Researcher: This site on a bacterial cytochrome c mixes nonpolar side chains with acidic and basic ones, across helices and loops. How can a minibinder cover the greasy parts while accommodating the charges?

The target sequence is MLNMKRQRVTYVVAAAVALAGAACGQRSAPSGSGSPAGVSEAYAPGLGELMTLQQMRHTKLWLAGQAGNWELAAYELDELGEGFDDVVKFHPTHKDSPVAPKDAIPRMMTQPLADLRAAVTKQDSASFVQTYDALTAGCNNCHEATNFAFNRVQRPETNPYPNQVFAPPKR

The starting binder is MREEVDRILAGNGDTDARSWADFVLLARESLREDGSPKVRRAFRRIRRRARRLMTPDEFRRLEAA

Predicted complex (target, then binder):
Amino acid sequence: MLNMKRQRVTYVVAAAVALAGAACGQRSAPSGSGSPAGVSEAYAPGLGELMTLQQMRHTKLWLAGQAGNWELAAYELDELGEGFDDVVKFHPTHKDSPVAPKDAIPRMMTQPLADLRAAVTKQDSASFVQTYDALTAGCNNCHEATNFAFNRVQRPETNPYPNQVFAPPKR
Amino acid sequence: MREEVDRILAGNGDTDARSWADFVLLARESLREDGSPKVRRAFRRIRRRARRLMTPDEFRRLEAA
């Protein structure tokens, strides 16, 4: 919420002026400003919010592995696993889907995450690519099975985090 | 569950075939609990997707599971 109000602050100056209106307004979060009560009572992260974090982790994981920053890759894998645990915790079932996240996520994600962890631990770039693609296929299969086929992910084609150093620390 | 899918597919290592076999098994359980038209339609879609990813023998074993 503060970010949307802070964007008005925006020193995001000229270009942002043109985009700020569009970006802030067009991504009207499910406005459910649906926190009618105090924070401690009302907050449960939405499935879309949790998957947005997973998308970030999925993206940074690829960029880290391609840069050979295996510590950052391992960190993003940990975060990705914890994010899937959160999805299961807060969204164990999904309306009108015969496939529940509490069942699908462990079945689709456990093996690819383990395989990708092994590749990262071995610093094996070829295995990293193969297991990353398997993870990505798992994401998309689950999205298709739950009627979210329009929401597909892929290997990142560009770096959307220009303020992140992906290069590994010098030794 | 992994071993059940491995038995159904007889060692077919196609990741998509395995995933969609799992989805059929999960959706079948849901259909037993909720036979509404929406759930039935979703199950048929999932079943059709799985059928395209496997041989007739594999699909027959999945159906019998």

Modeller: Mainly through its second and third helices. All the structures and binding outcomes here are computed predictions, not measurements.

Researcher: How does binding shift, if at all, with R2Q and W20S in the binder?

Modeller: It shifts sharply downward in the prediction. Arg2 hydrogen-bonds to the target's Gln111, while Trp20 covers Asn141, Glu144 and Ala145 and hydrogen-bonds to Asn141. The mutant has no reliable docked arrangement. Serine cannot cover what an indole ring does, but either mutation could be responsible.

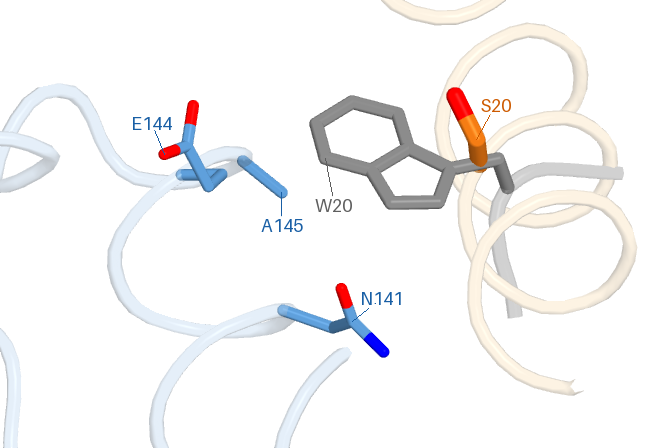
W20S beside target Asn141, Glu144 and Ala145, with the old side chain gray, the new one orange and target residues blue. Each close-up shows one of several predicted models, with close polar atoms joined by dashes; the description keeps to bonds found in a majority of the models.

Researcher: With R49L, is binding tightened or loosened?

Modeller: Tightened, by the look of the model. On helix 3, leucine gives up arginine's salt bridge to the target's Glu144 but still rests against that residue. Binder Phe23 gains contact with Ala104 and Arg107, while Asp16 and Trp20 lose their hydrogen bonds to Asn141. Better nonpolar seating may outweigh the polar losses. This becomes the current lead.

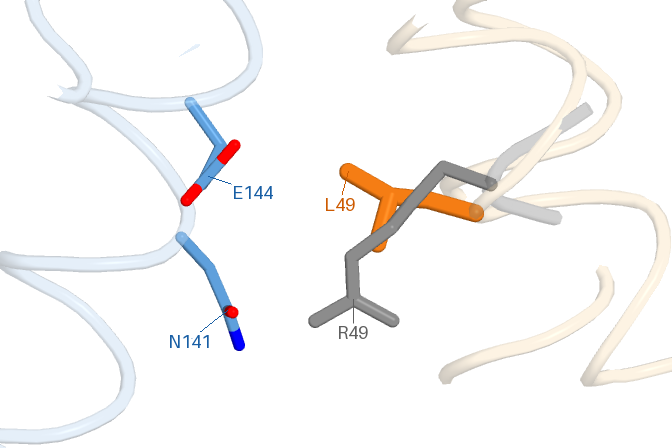
R49L with target Asn141 and Glu144.

Researcher: If I add T15R and V39I, does binding go down?

Modeller: No, it is predicted to go up. Thr15, on helix 2, has no lasting contact, whereas arginine reaches the target's Gln111. Val39, on helix 3, only grazes Lys95 and Pro98; the larger isoleucine settles against Asp96 and Pro98. Either added reach could help, and both mutations join R49L in the current lead.

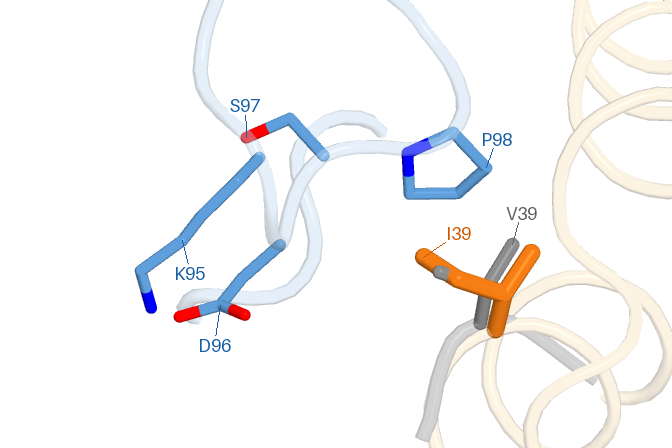
V39I beside the target loop from Lys95 to Pro98.

Researcher: Should I worry about I39S?

Modeller: Yes, binding is predicted to worsen greatly. Serine hydrogen-bonds to the target backbone at Lys95 and Asp96 but loses isoleucine's packing on Asp96 and Pro98. Those bonds must compete with water, and apparently cannot replace the nonpolar cover.

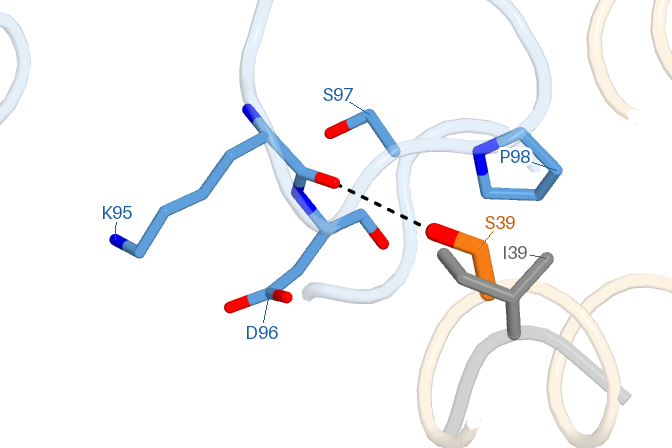
I39S with target Lys95, Asp96, Ser97 and Pro98.

Researcher: What shift comes with A42T and L49R?

Modeller: A downward one, as modelled. Binder Ala42 sits against Pro98 and Asn147; threonine keeps Pro98, touches Ser97 and hydrogen-bonds to Asn147 and the Asp96 backbone. Arg49 restores the Glu144 salt bridge, but Phe23 leaves Ala104 and Arg107, and Arg15 leaves Gln111. The added polar bonds seem to come at the expense of packing.

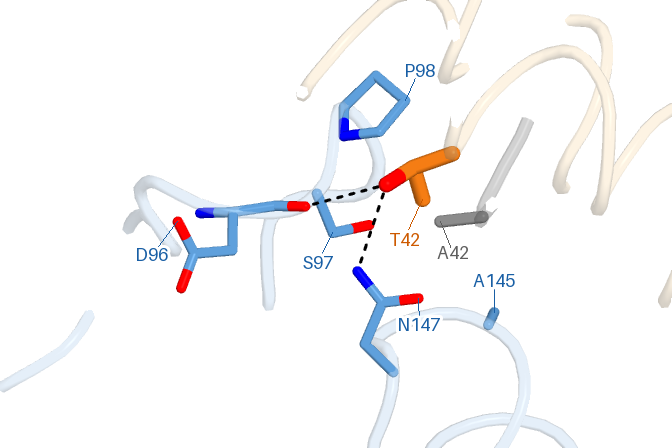
A42T among target Asp96, Ser97, Pro98 and Asn147.

Researcher: Do K38I and I46T tighten or loosen it?

Modeller: They loosen it considerably in the prediction. In the current lead, Lys38 forms a salt bridge with the target's Asp96, and Ile46 lies against Pro98 and Ala145. The mutant finds no convincing placement. Removing a charge partner and making a nonpolar contact smaller and more polar could both hurt.

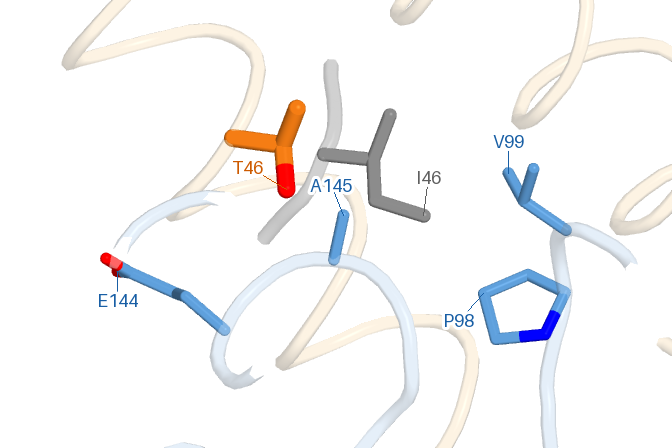
I46T near target Pro98, Val99, Glu144 and Ala145.

Researcher: If I introduce S19I and K38Q, does binding drop?

Modeller: Yes, it is expected to. On helix 2, isoleucine packs against the target's Arg107, which Ser19 only brushes. Neutral Gln38, however, loses the salt bridge and just skims Asp96 and Asn147. The missing charge is a plausible cause, though this pair cannot establish that.

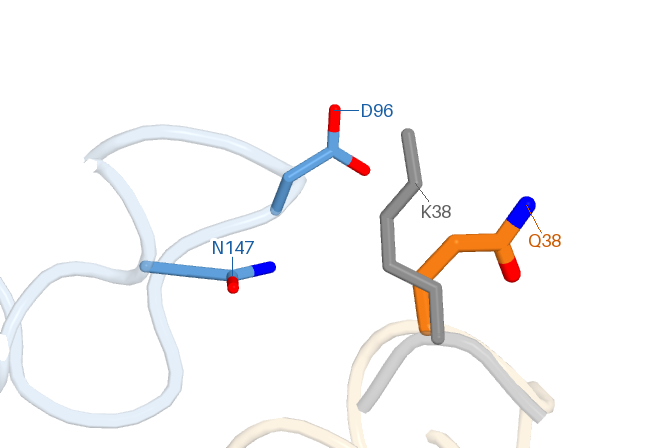
K38Q with target Asp96 and Asn147.

Researcher: Is there reason to worry about G13D with K38Q?

Modeller: Yes, predicted binding worsens. Binder position 13 lies in a loop and makes no sustained target contact as glycine or aspartate, while Gln38 again gives up Asp96. Both weakened mutants share K38Q, which points toward the salt bridge, although replacing glycine might also strain the loop.

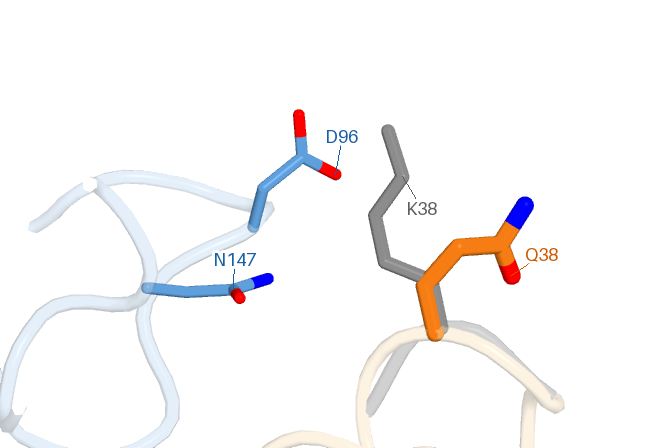
K38Q beside target Asp96 and Asn147.

Researcher: How does binding shift with A42T alone?

Modeller: Downward, according to the model. Threonine keeps alanine's contacts with Pro98 and Asn147 and adds a hydrogen bond to Asn147, but the binder's Ile46 loses Pro98. I infer that the branched side chain disturbs a close fit.

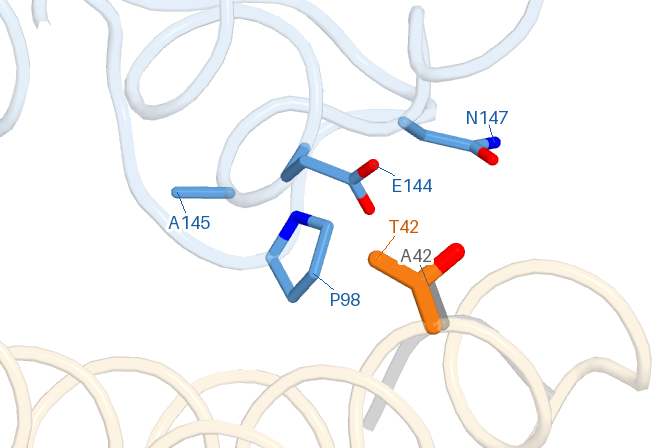
A42T with target Pro98, Glu144, Ala145 and Asn147.

Researcher: With F23L and L26E, is it tighter or looser?

Modeller: Far looser, by the look of the prediction. Phe23, on helix 2, nestles among the target's Val99, Ala104, Arg107, Met108 and Ala145, and Leu26 rests on Asp103. No dependable complex emerges for the mutant. Leucine may underfill the ring's space, and glutamate may repel Asp103, but their effects cannot be separated.

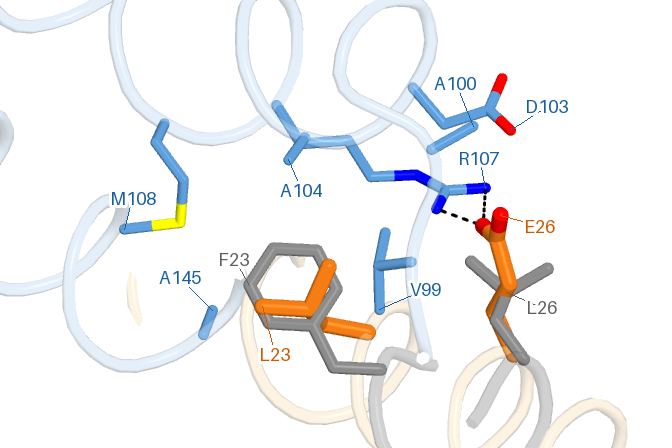
F23L and L26E among target Val99, Asp103, Ala104, Arg107, Met108 and Ala145.

Researcher: Does binding go down with S19I and D22E?

Modeller: No, it holds about steady in the model. Ile19 again gains packing on the target's Arg107, and Glu22 preserves Asp22's salt bridge to that residue. Either acid seems adequate, and the result further implicates K38Q in the earlier S19I mutant. The current lead stays unchanged.

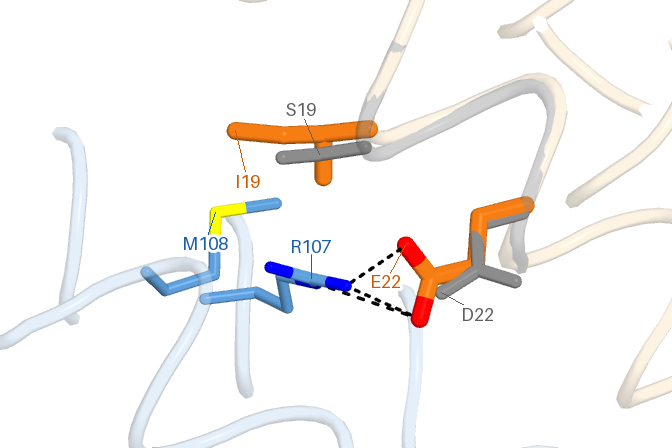
S19I and D22E with target Arg107 and Met108.

Researcher: Should S19D with A27G worry me?

Modeller: Yes, binding is predicted to worsen a great deal. Unlike the lightly touching serine, Asp19 contacts the target's Met108 and hydrogen-bonds to Asn141. Gly27 nearly loses alanine's contact with Pro98. The binder shifts position, taking Phe23 off Ala104 and Arg107, and Arg15 off Gln111. Aspartate may pull it askew, or glycine may weaken helix 2 and its fit.

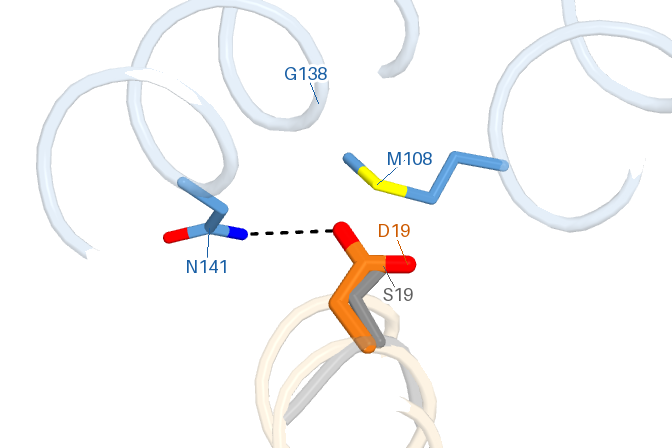
S19D near target Met108, Gly138 and Asn141, with the old binder overlaid on the new pose.

Researcher: Which way do R15E and W20F shift binding?

Modeller: Steeply downward, as computed. Glu15 fails to keep arginine's contact with the target's Gln111. Phe20 touches Met108 and Asn141 but leaves Glu144 and Ala145, which tryptophan covers. A smaller ring may be insufficient, though the charge reversal could matter as much.

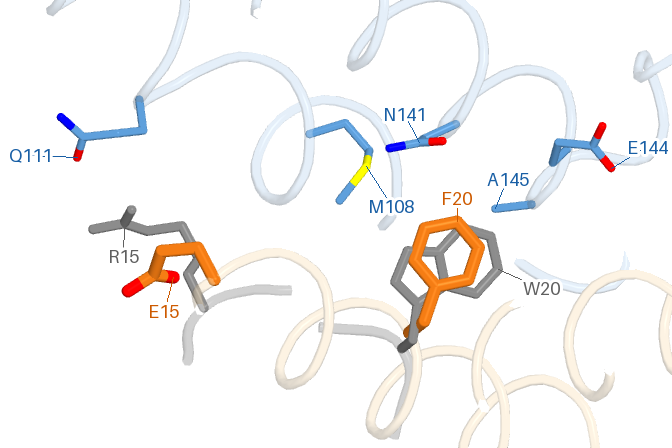
W20F and R15E with target Met108, Gln111, Asn141, Glu144 and Ala145.

Researcher: Do R15T and L49R tighten or loosen binding?

Modeller: They loosen it greatly in the model. Both restore starting residues. Thr15 loses the target's Gln111, and Arg49 regains its Glu144 salt bridge. Hydrogen bonds to Asn141 return, but Phe23 again leaves Ala104 and Arg107, and Ile39 leaves Asp96. Evidently Ile39 alone cannot sustain the current lead's advantage.

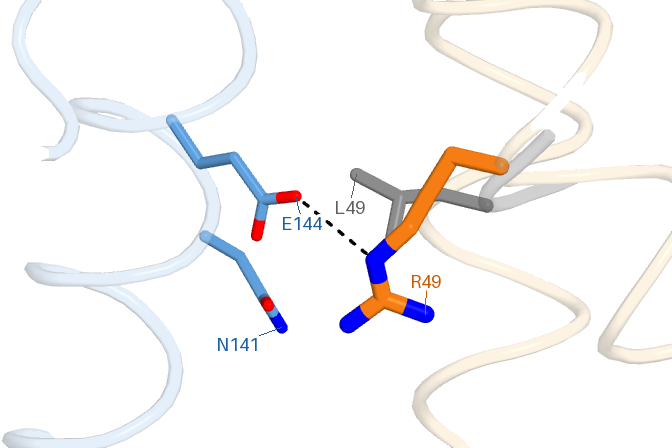
L49R with target Asn141 and Glu144.

Researcher: If I introduce I46L, does binding go down?

Modeller: Yes, the predicted drop is large. Leucine touches the target's Pro98 and Ala145 just as isoleucine does, so the contacts don't explain it. The position of the side chain's branch may matter.

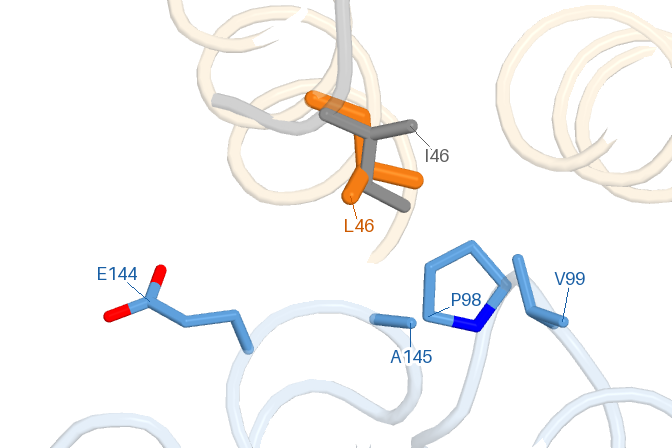
I46L beside target Pro98, Val99, Glu144 and Ala145.

Researcher: Should I be concerned about R45H?

Modeller: No, it seems to leave predicted binding about the same. On helix 3, histidine replaces arginine's salt bridge to the target's Glu144 with a hydrogen bond. A polar partner may be enough here. The current lead keeps Arg45.

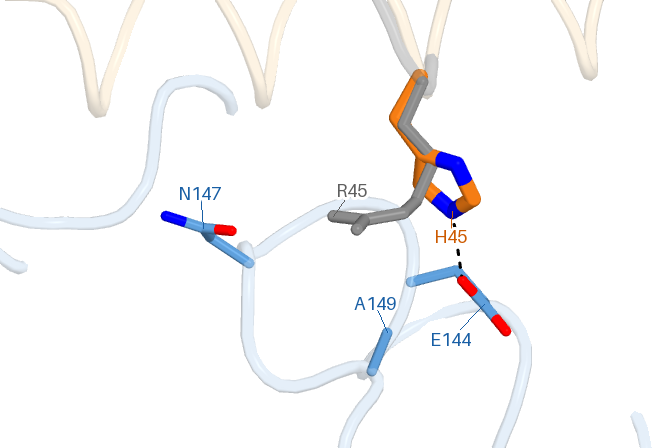
R45H with target Glu144, Asn147 and Ala149.

Researcher: How does binding shift with R15N and I46M?

Modeller: Far downward in the prediction. The shorter Asn15 loses the target's Gln111. Met46 keeps Pro98 and Ala145 and also reaches Val99, yet its flexible chain may fit less well than isoleucine. Neither mutation can be singled out.

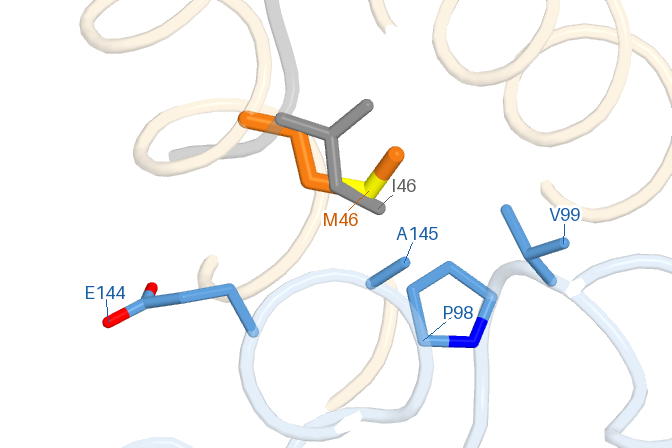
I46M with target Pro98, Val99, Glu144 and Ala145.

Researcher: Which design is best overall?

Modeller: The current lead, carrying T15R, V39I and R49L. It is predicted to bind far better than the start, with a confidently modelled interface.

Its sequence is MREEVDRILAGNGDRDARSWADFVLLARESLREDGSPKIRRAFRRIRRLARRLMTPDEFRRLEAA

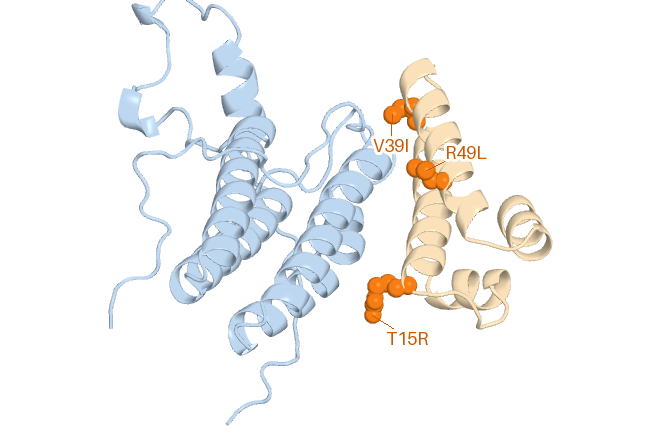
The final complex, with the target pale blue, the binder pale orange and side chains that differ from the start as orange spheres.

Researcher: What does this target want from a binder?

Modeller: The predictions favor closely fitted nonpolar cover around the target's Pro98, with isoleucine at binder positions 39 and 46 and a small alanine at 42. They favor Leu49 against Glu144. Evidence from paired mutations also supports keeping Phe23 between Val99 and Met108, Trp20 over Asn141 to Ala145, Leu26 on Asp103 and Ala27 on Pro98.

For polar side chains, they favor Lys38 opposite Asp96 and probably Arg15 reaching Gln111. Either acid at 22 appears to suit Arg107, and arginine or histidine at 45 suits Glu144. They argue against shrinking the aromatic rings, reshaping Ile46, or trading snug packing for extra hydrogen bonds and salt bridges.